# Reshaping a nanobody against a DUF1840 protein

The surface this nanobody covers is made of short strands and neighboring loops of a DUF1840 domain-containing protein from Gammaproteobacteria. Nonpolar and charged side chains lie together there, facing all three of the binder's CDR loops.

Target sequence: MVTFKTNSHRNIDMFTGDAHAMLKLMGLSTTVPSALRAEDVPAALERLQQAIENIQTPPQTMEPDEAEEEGDEADKPIALKTRAEPLIGLLATAARANEHVIWE

Starting nanobody: QVQLVESGGGLVQPGGSLRLSCAASGFTFSRAFMYWVRQAPGKGPEWLSHMQPFTGGAKYTDSVKGRFTISRDNAKNTLYLQMNSLKPDDTAVYYCVAEDFSSRGVEYWGQGTQVTVSS

Folding the sequences together gives this model.
């Protein structure tokens, strides 16, 4: 479980596998814990949104909880986009407020 | 009662090295964005380097890249600046600055340590 935090938004919890997938889509290291400075948040948000919008085939990821989603393999791109929405909300809030983001 | 106390400054010849330390207390050091800032006489502050929270990626301004190395020891609540190949232009007061993630826009400054590079 990875928790994303910024000052002006509620915490967003994700399974570690989902968090790693989101970090990769943002072009960031999958190292946890880590952080984004406020000045880097808008670009990371844009990279995530573009990657989610442009997914034609999901990346192959071996996440600890993928077994729970094995029956939804055909819906994997839609499920990833849906699971990204809470984090997108947090990043958008941080970008608007010029706030740092950490995850741990 | 945030405190940042810099040490390790002094007089050094051109080409020499110094290691600055910043002892921190009163906040969660591992979650803080840490900075080294210097101010030469008659100039505005120059933000030299920063280190991200936790295990921390570091970034540097061009004037010190390759010569200075920022590091942190979260177990000791201490930030370091290793300064190599010092030049007279590096003469300044060096400040440790902390920005806690949860206190947006609030920066805590140490009192600074003088570095003088002179032959």

All structures and outcomes here are computed predictions, not measurements. Numbering runs sequentially along each chain, without an antibody scheme. Each mutant is compared with the parent sequence, meaning the best design so far, and its swaps are kept only if it becomes the new parent.

## F to W at position 101 and S to A at position 102

In the binder's CDR3, F101 rests against the target's K5, T6 and I102, while S102 grazes target N7. With both swaps, predicted binding is stronger, and this mutant becomes the parent sequence.

Each new residue keeps its predecessor's partners. Binder R104 also shifts from target E99 toward A38, N98 and H100. The larger tryptophan ring may cover its patch better, but neither swap is tested alone.

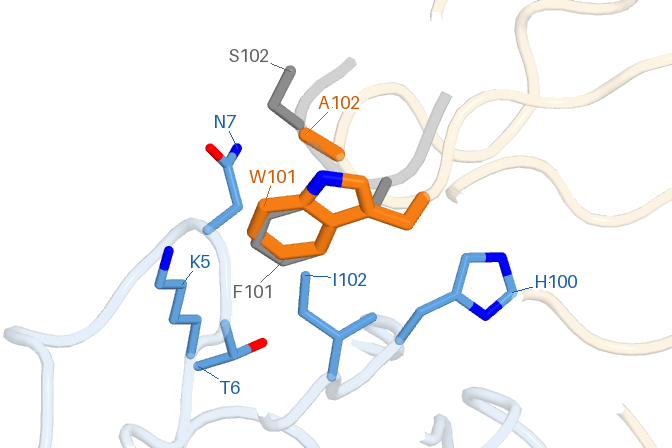
F to W at position 101 and S to A at 102 near target K5, T6, N7 and I102, with old side chains gray, new ones orange and target residues blue. The close-ups each come from a single predicted structure, whose polar contacts are dashed; the discussion ignores those that don't recur across predictions.

## Y to F at position 35 and F to I at position 54

Binder Y35 hydrogen-bonds to target R37, and F54 in CDR2 lies against target P33, S34 and I102. Predicted binding is much weaker.

The mutant cannot be placed reliably on the target. Losing the tyrosine hydroxyl, the flat ring at 54, or both could be responsible.

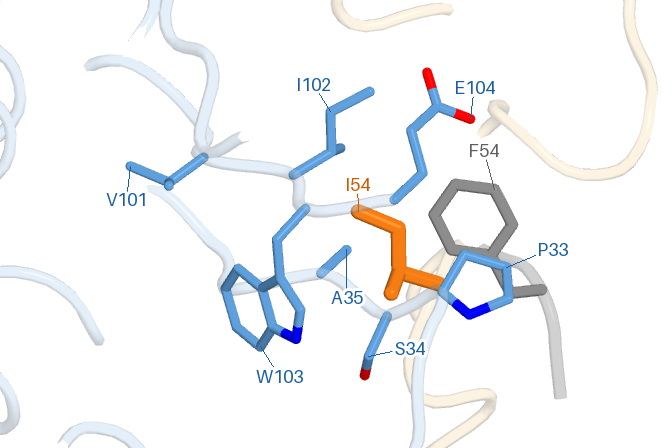
F to I at position 54, overlaid on the parent's pose near target P33, S34 and I102.

## Q to L at position 52

In this parent, the binder's Q52 only brushes target A35, L36 and R37. The swap strengthens predicted binding and is carried forward.

Leucine settles against target R37, probably along the arginine's nonpolar stem. Binder F33 gains contact with target A35 and L36, and binder H50 takes over from Y35 in hydrogen-bonding to R37. These gains apparently outweigh a lost hydrogen bond between binder R104 and target N98.

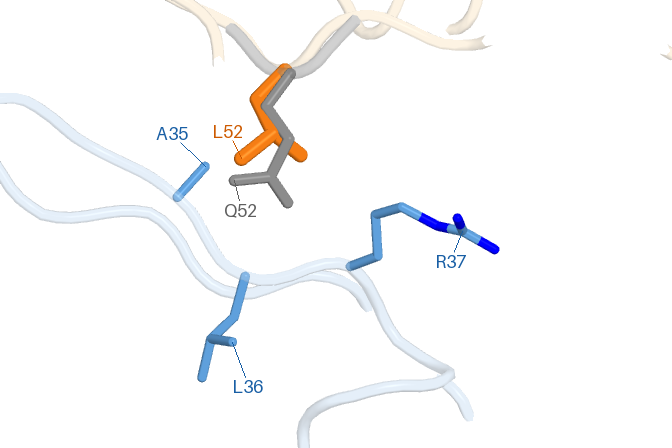
Q to L at position 52 beside target A35, L36 and R37.

## D to N at position 100 and A to L at position 102

Both binder positions are marginal, with D100 skimming target H100 and A102 skimming target N7. Predicted binding comes out weaker.

N100 remains peripheral, while L102 makes fuller contact with target N7. Leucine may be a poor partner for that polar amide, or the lost charge at 100 may matter.

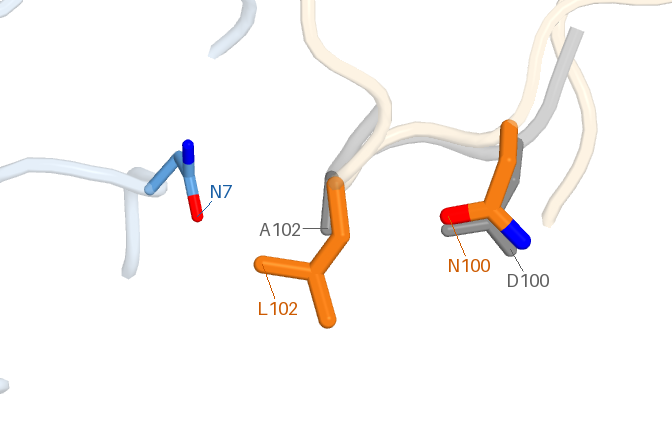
A to L at position 102 and D to N at 100, with target N7.

## R to N at position 104

The binder's R104 leans on target A38 and H100 and forms a salt bridge with target E39. Replacing it weakens predicted binding.

The shorter asparagine hydrogen-bonds to target N7 instead. In this parent, that seems too little compensation for the salt bridge and the packing.

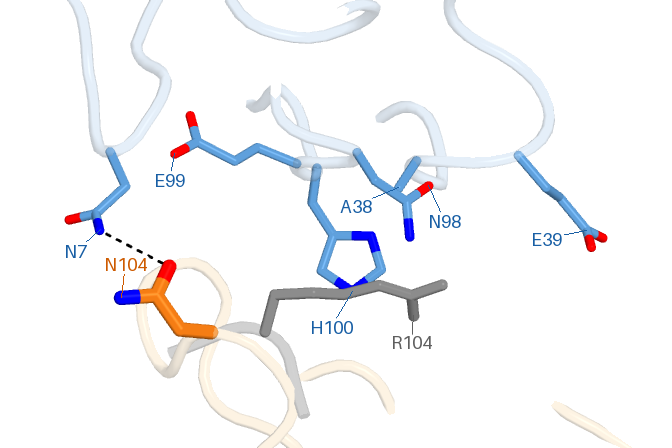
R to N at position 104 among target N7, A38, E39 and H100.

## S to Q at position 103 and R to P at position 104

Binder S103 has no lasting contact, whereas R104 engages target A38, E39 and H100. For this pair, predicted binding is weaker.

Q103 finds no partner, and P104 sits against target N7 and E99. Giving up arginine's contacts is the likely cost.

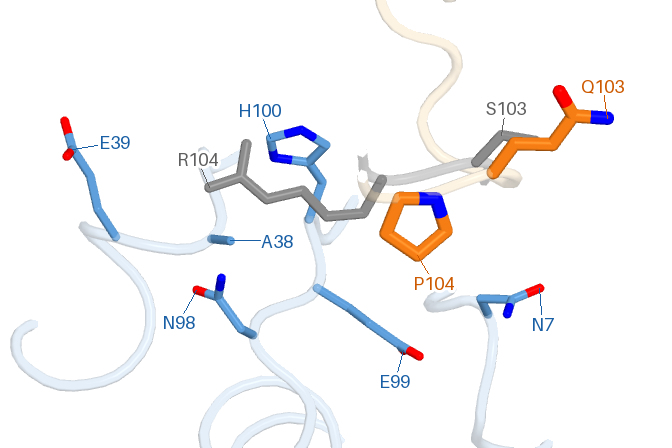
R to P at position 104 and S to Q at 103 near target N7, A38, E39 and E99.

## G to S at position 57 and R to P at position 104

G57 in the binder's CDR2 holds no steady contact, and R104 still has its salt bridge to target E39. Predicted binding falls sharply.

S57 also stays clear of the target, and P104 reaches only target E99. The lost arginine contacts probably contribute, though they do not explain the size of the drop.

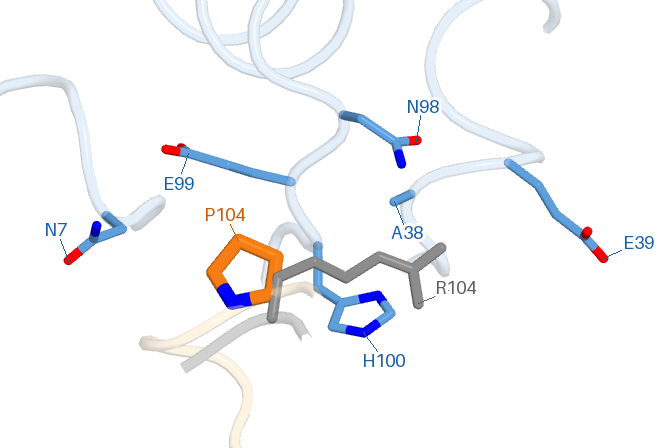
R to P at position 104 near target A38, E39, E99 and H100.

## D to S at position 100 and R to P at position 104

Binder D100 lightly meets target H100, which R104 also contacts along with target A38 and E39. The result is weaker predicted binding.

S100 stays marginal, P104 meets target N7 and E99, and binder F33 picks up target I102. Every mutant that removes R104 from this parent loses ground, suggesting that the arginine is useful in this arrangement.

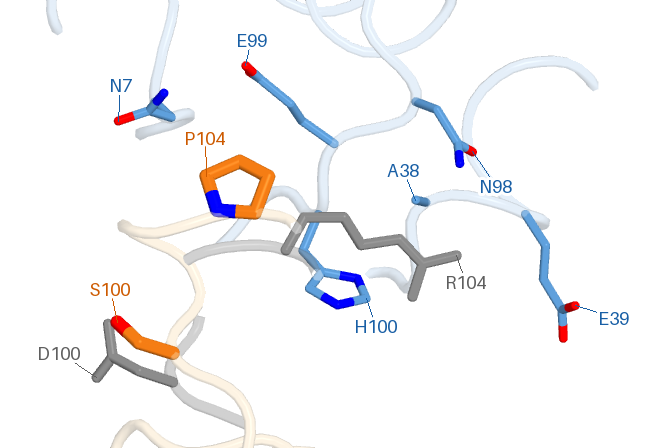
R to P at position 104 and D to S at 100 near target N7, E39, E99 and H100.

## L to G at position 52 and D to T at position 100

The binder's L52 lies along target R37, and D100 is at the fringe of target H100. This mutant is predicted to bind much more weakly.

G52 has no side chain to reach the target, and binder F33 loses target A35. T100 remains peripheral. A gap left by leucine is a plausible cause, although the second swap may contribute.

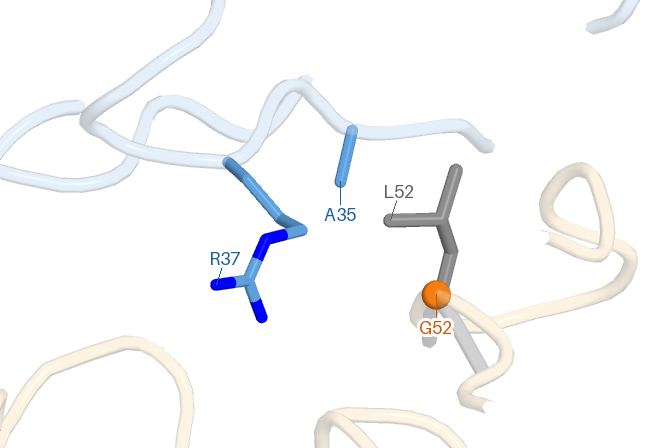
L to G at position 52 beside target A35 and R37.

## F to Y at position 33 and D to N at position 100

F33 in the binder's CDR1 nestles among target A35, L36, R37 and H100, while D100 just reaches H100. Predicted binding weakens greatly.

Y33 nevertheless keeps those neighbors, adds target I102 and hydrogen-bonds to the backbone of target L36 and V101. Binder R104 gains a hydrogen bond to target H100, and N100 stays marginal. The contacts do not explain the loss, though burying a hydroxyl can cost more than its bonds repay.

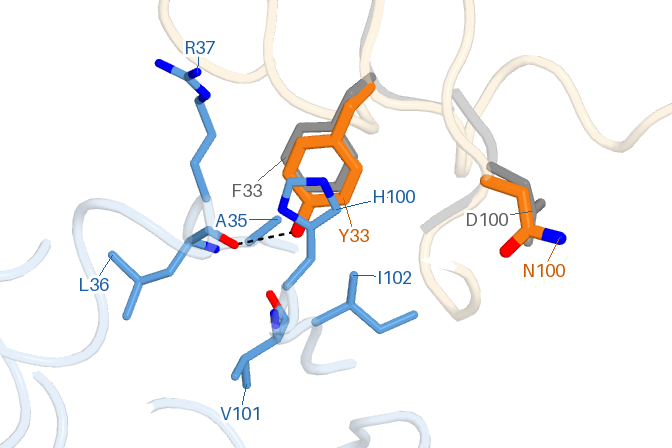
F to Y at position 33 and D to N at 100 near target A35, L36, R37, H100 and V101.

## F to L at position 33 and W to Q at position 101

Binder F33 covers target A35, L36, R37 and H100, and W101 covers target K5, T6 and I102. Predicted binding is far weaker.

No dependable binding geometry emerges. Removing both rings probably strips away too much packing surface, but their shares cannot be separated.

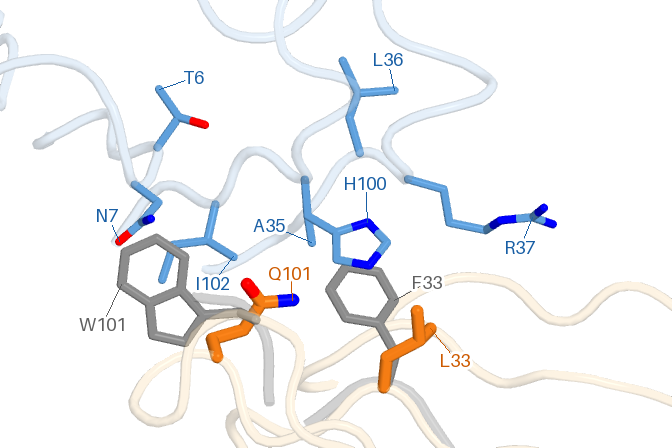
W to Q at position 101 and F to L at 33, overlaid on the parent's pose near target T6, A35, R37 and I102.

## F to I at position 29 and A to S at position 102

F29 in the binder's CDR1 makes no regular contact, and A102 grazes target N7. Together the swaps give stronger predicted binding and a new parent sequence.

I29 stays off the target, and the restored S102 is still marginal. Elsewhere, binder F33 trades target L36 for I102, binder T55 meets target S34, and binder R104 leaves target A38. Binder R31 no longer sits near the like-charged target K5. The benefit may come indirectly, from loops settling differently.

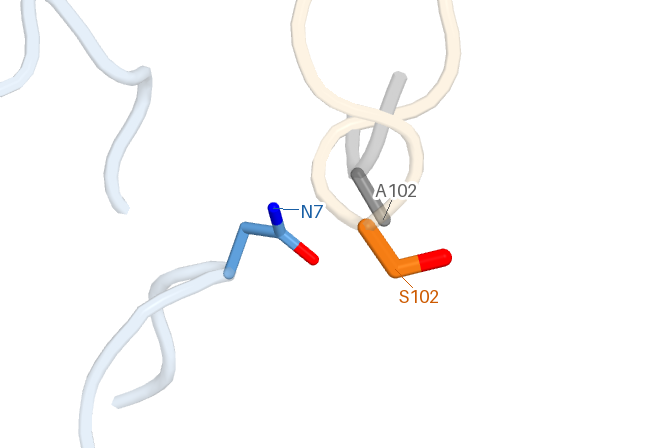
A to S at position 102 beside target N7.

## F to Q at position 33 and E to N at position 99

Binder F33 now contacts target A35, R37, H100 and I102, while binder E99 touches and hydrogen-bonds to target H100. A large drop in predicted binding follows.

The model finds no trustworthy placement. Both swaps disturb partners of target H100, so either the missing ring or the shortened, uncharged residue at 99 could be the cause.

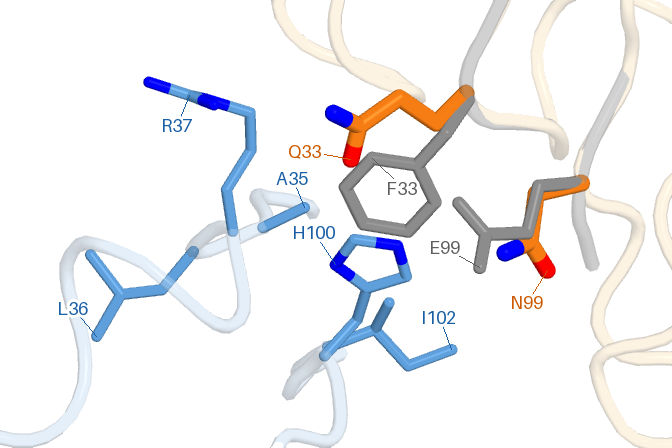
F to Q at position 33 and E to N at 99, overlaid on the parent's pose near target A35, R37, H100 and I102.

## G to S at position 57

Binder G57 has no steady partner on the target. Predicted binding is essentially unchanged, and the parent sequence stays.

Serine has no partner either, which suggests that this parent tolerates a small side chain here without benefiting from it.

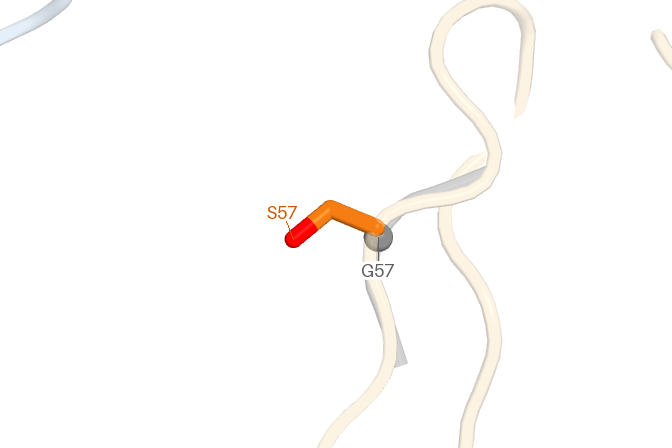
G to S at position 57, with no target residue close enough to draw.

## L to E at position 52 and W to F at position 101

Binder L52 rests on target R37, and W101 on target K5, T6 and I102. With these swaps, predicted binding is much weaker.

E52 only brushes target A35 and R37, forming no salt bridge despite the opposite charge. F101 shifts to target H100, V101 and I102, and binder F33 loses I102. Disturbed packing at either site could account for the drop.

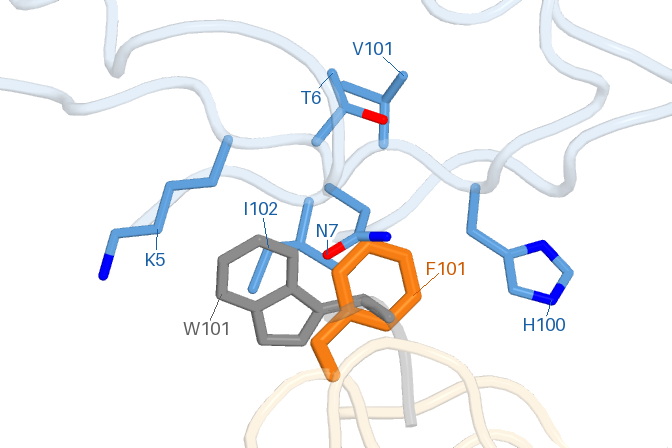
W to F at position 101 among target K5, T6, H100, V101 and I102.

## S to Q at position 103 and R to P at position 104, on the current parent

Here binder S103 skims target N7, and R104 hydrogen-bonds to the backbone of target A97. Predicted binding is stronger, and both swaps are kept.

Q103 makes no lasting contact, while P104 lies against target N7 and E99. Binder W101 gains target N7, and binder E99 loses some packing with target H100. The same pair weakened the prediction when R104 had a salt bridge to target E39. With that already gone, there is probably less to lose, and proline may help hold the loop in shape.

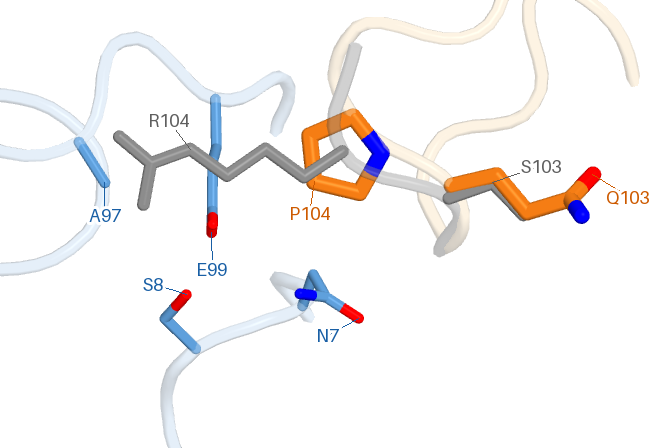
R to P at position 104 and S to Q at 103 near target N7, A97 and E99.

## F to T at position 33 and S to L at position 102

The binder's F33 spans target A35, R37, H100 and I102, and S102 lightly touches target N7. Predicted binding declines steeply.

The complex cannot be modeled with confidence. Threonine is probably too small to replace the ring, though leucine at 102 also appeared in an earlier setback.

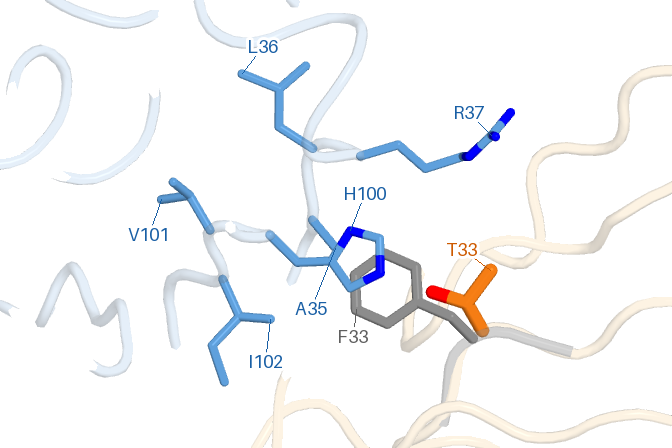
F to T at position 33, overlaid on the parent's pose near target A35, R37, H100 and I102.

## P to K at position 53 and F to Y at position 54

In the binder's CDR2, P53 sits against target A35, and F54 against target P33, S34 and I102. The mutant's predicted binding is far weaker.

Its position on the target is uncertain. Lysine may loosen the loop and bring charge to a nonpolar spot, or the tyrosine hydroxyl may not fit.

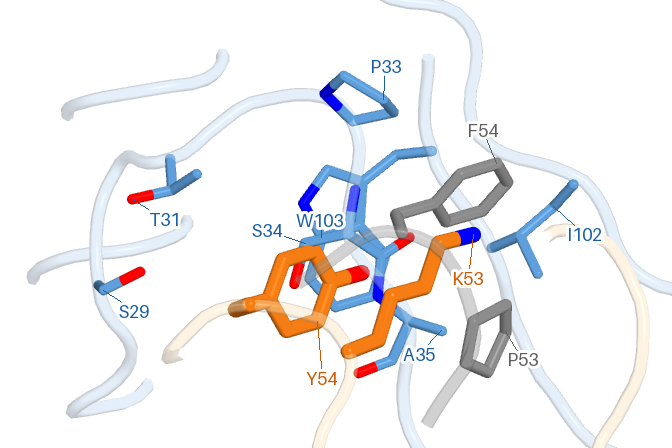
F to Y at position 54 and P to K at 53, overlaid on the parent's pose near target P33, S34, A35 and I102.

## What this target wants from a binder

The best design carries I29, L52, W101, Q103 and P104. Its modeled interface is confident, and its predicted binding is far stronger than that of the starting nanobody.

Final sequence: QVQLVESGGGLVQPGGSLRLSCAASGFTISRAFMYWVRQAPGKGPEWLSHMLPFTGGAKYTDSVKGRFTISRDNAKNTLYLQMNSLKPDDTAVYYCVAEDWSQPGVEYWGQGTQVTVSS

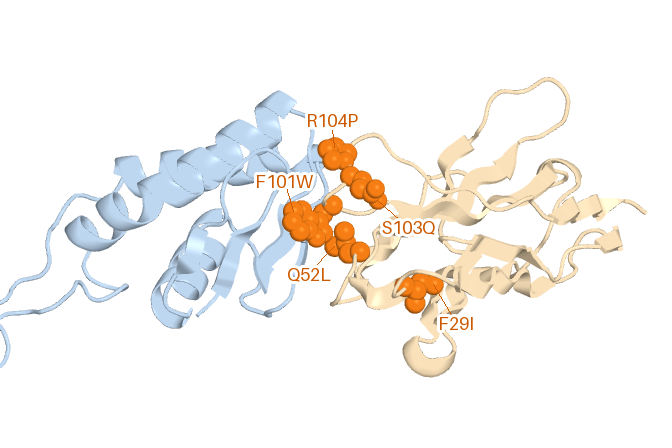
The final complex, with the target pale blue, the binder pale orange and side chains that differ from the start as orange spheres.

The predictions favor aromatic rings around target I102. Binder F33 also covers target A35, R37 and H100, F54 covers P33 and S34, and W101 covers K5, T6 and N7. Every mutant replacing F33, F54 or W101 has much weaker predicted binding, although each includes a second swap.

Nonpolar binder residues suit the stretch from target A35 to R37, with P53 against the alanine and L52 against the arginine. The leucine is the only gain isolated by a single swap. Polar contacts complete the modeled interface, pairing binder H50 with target R37, binder E99 with target H100, and binder R31 with target E104.

At binder position 104, the predictions favor arginine while it reaches target E39, and proline, together with Q103, in the later parent where it does not. They also favor keeping D100 and a small residue at 102, on evidence from paired swaps. The changes to avoid are shrinking the rings or adding hydroxyls to them, and putting glycine or charge at binder positions 52 and 53.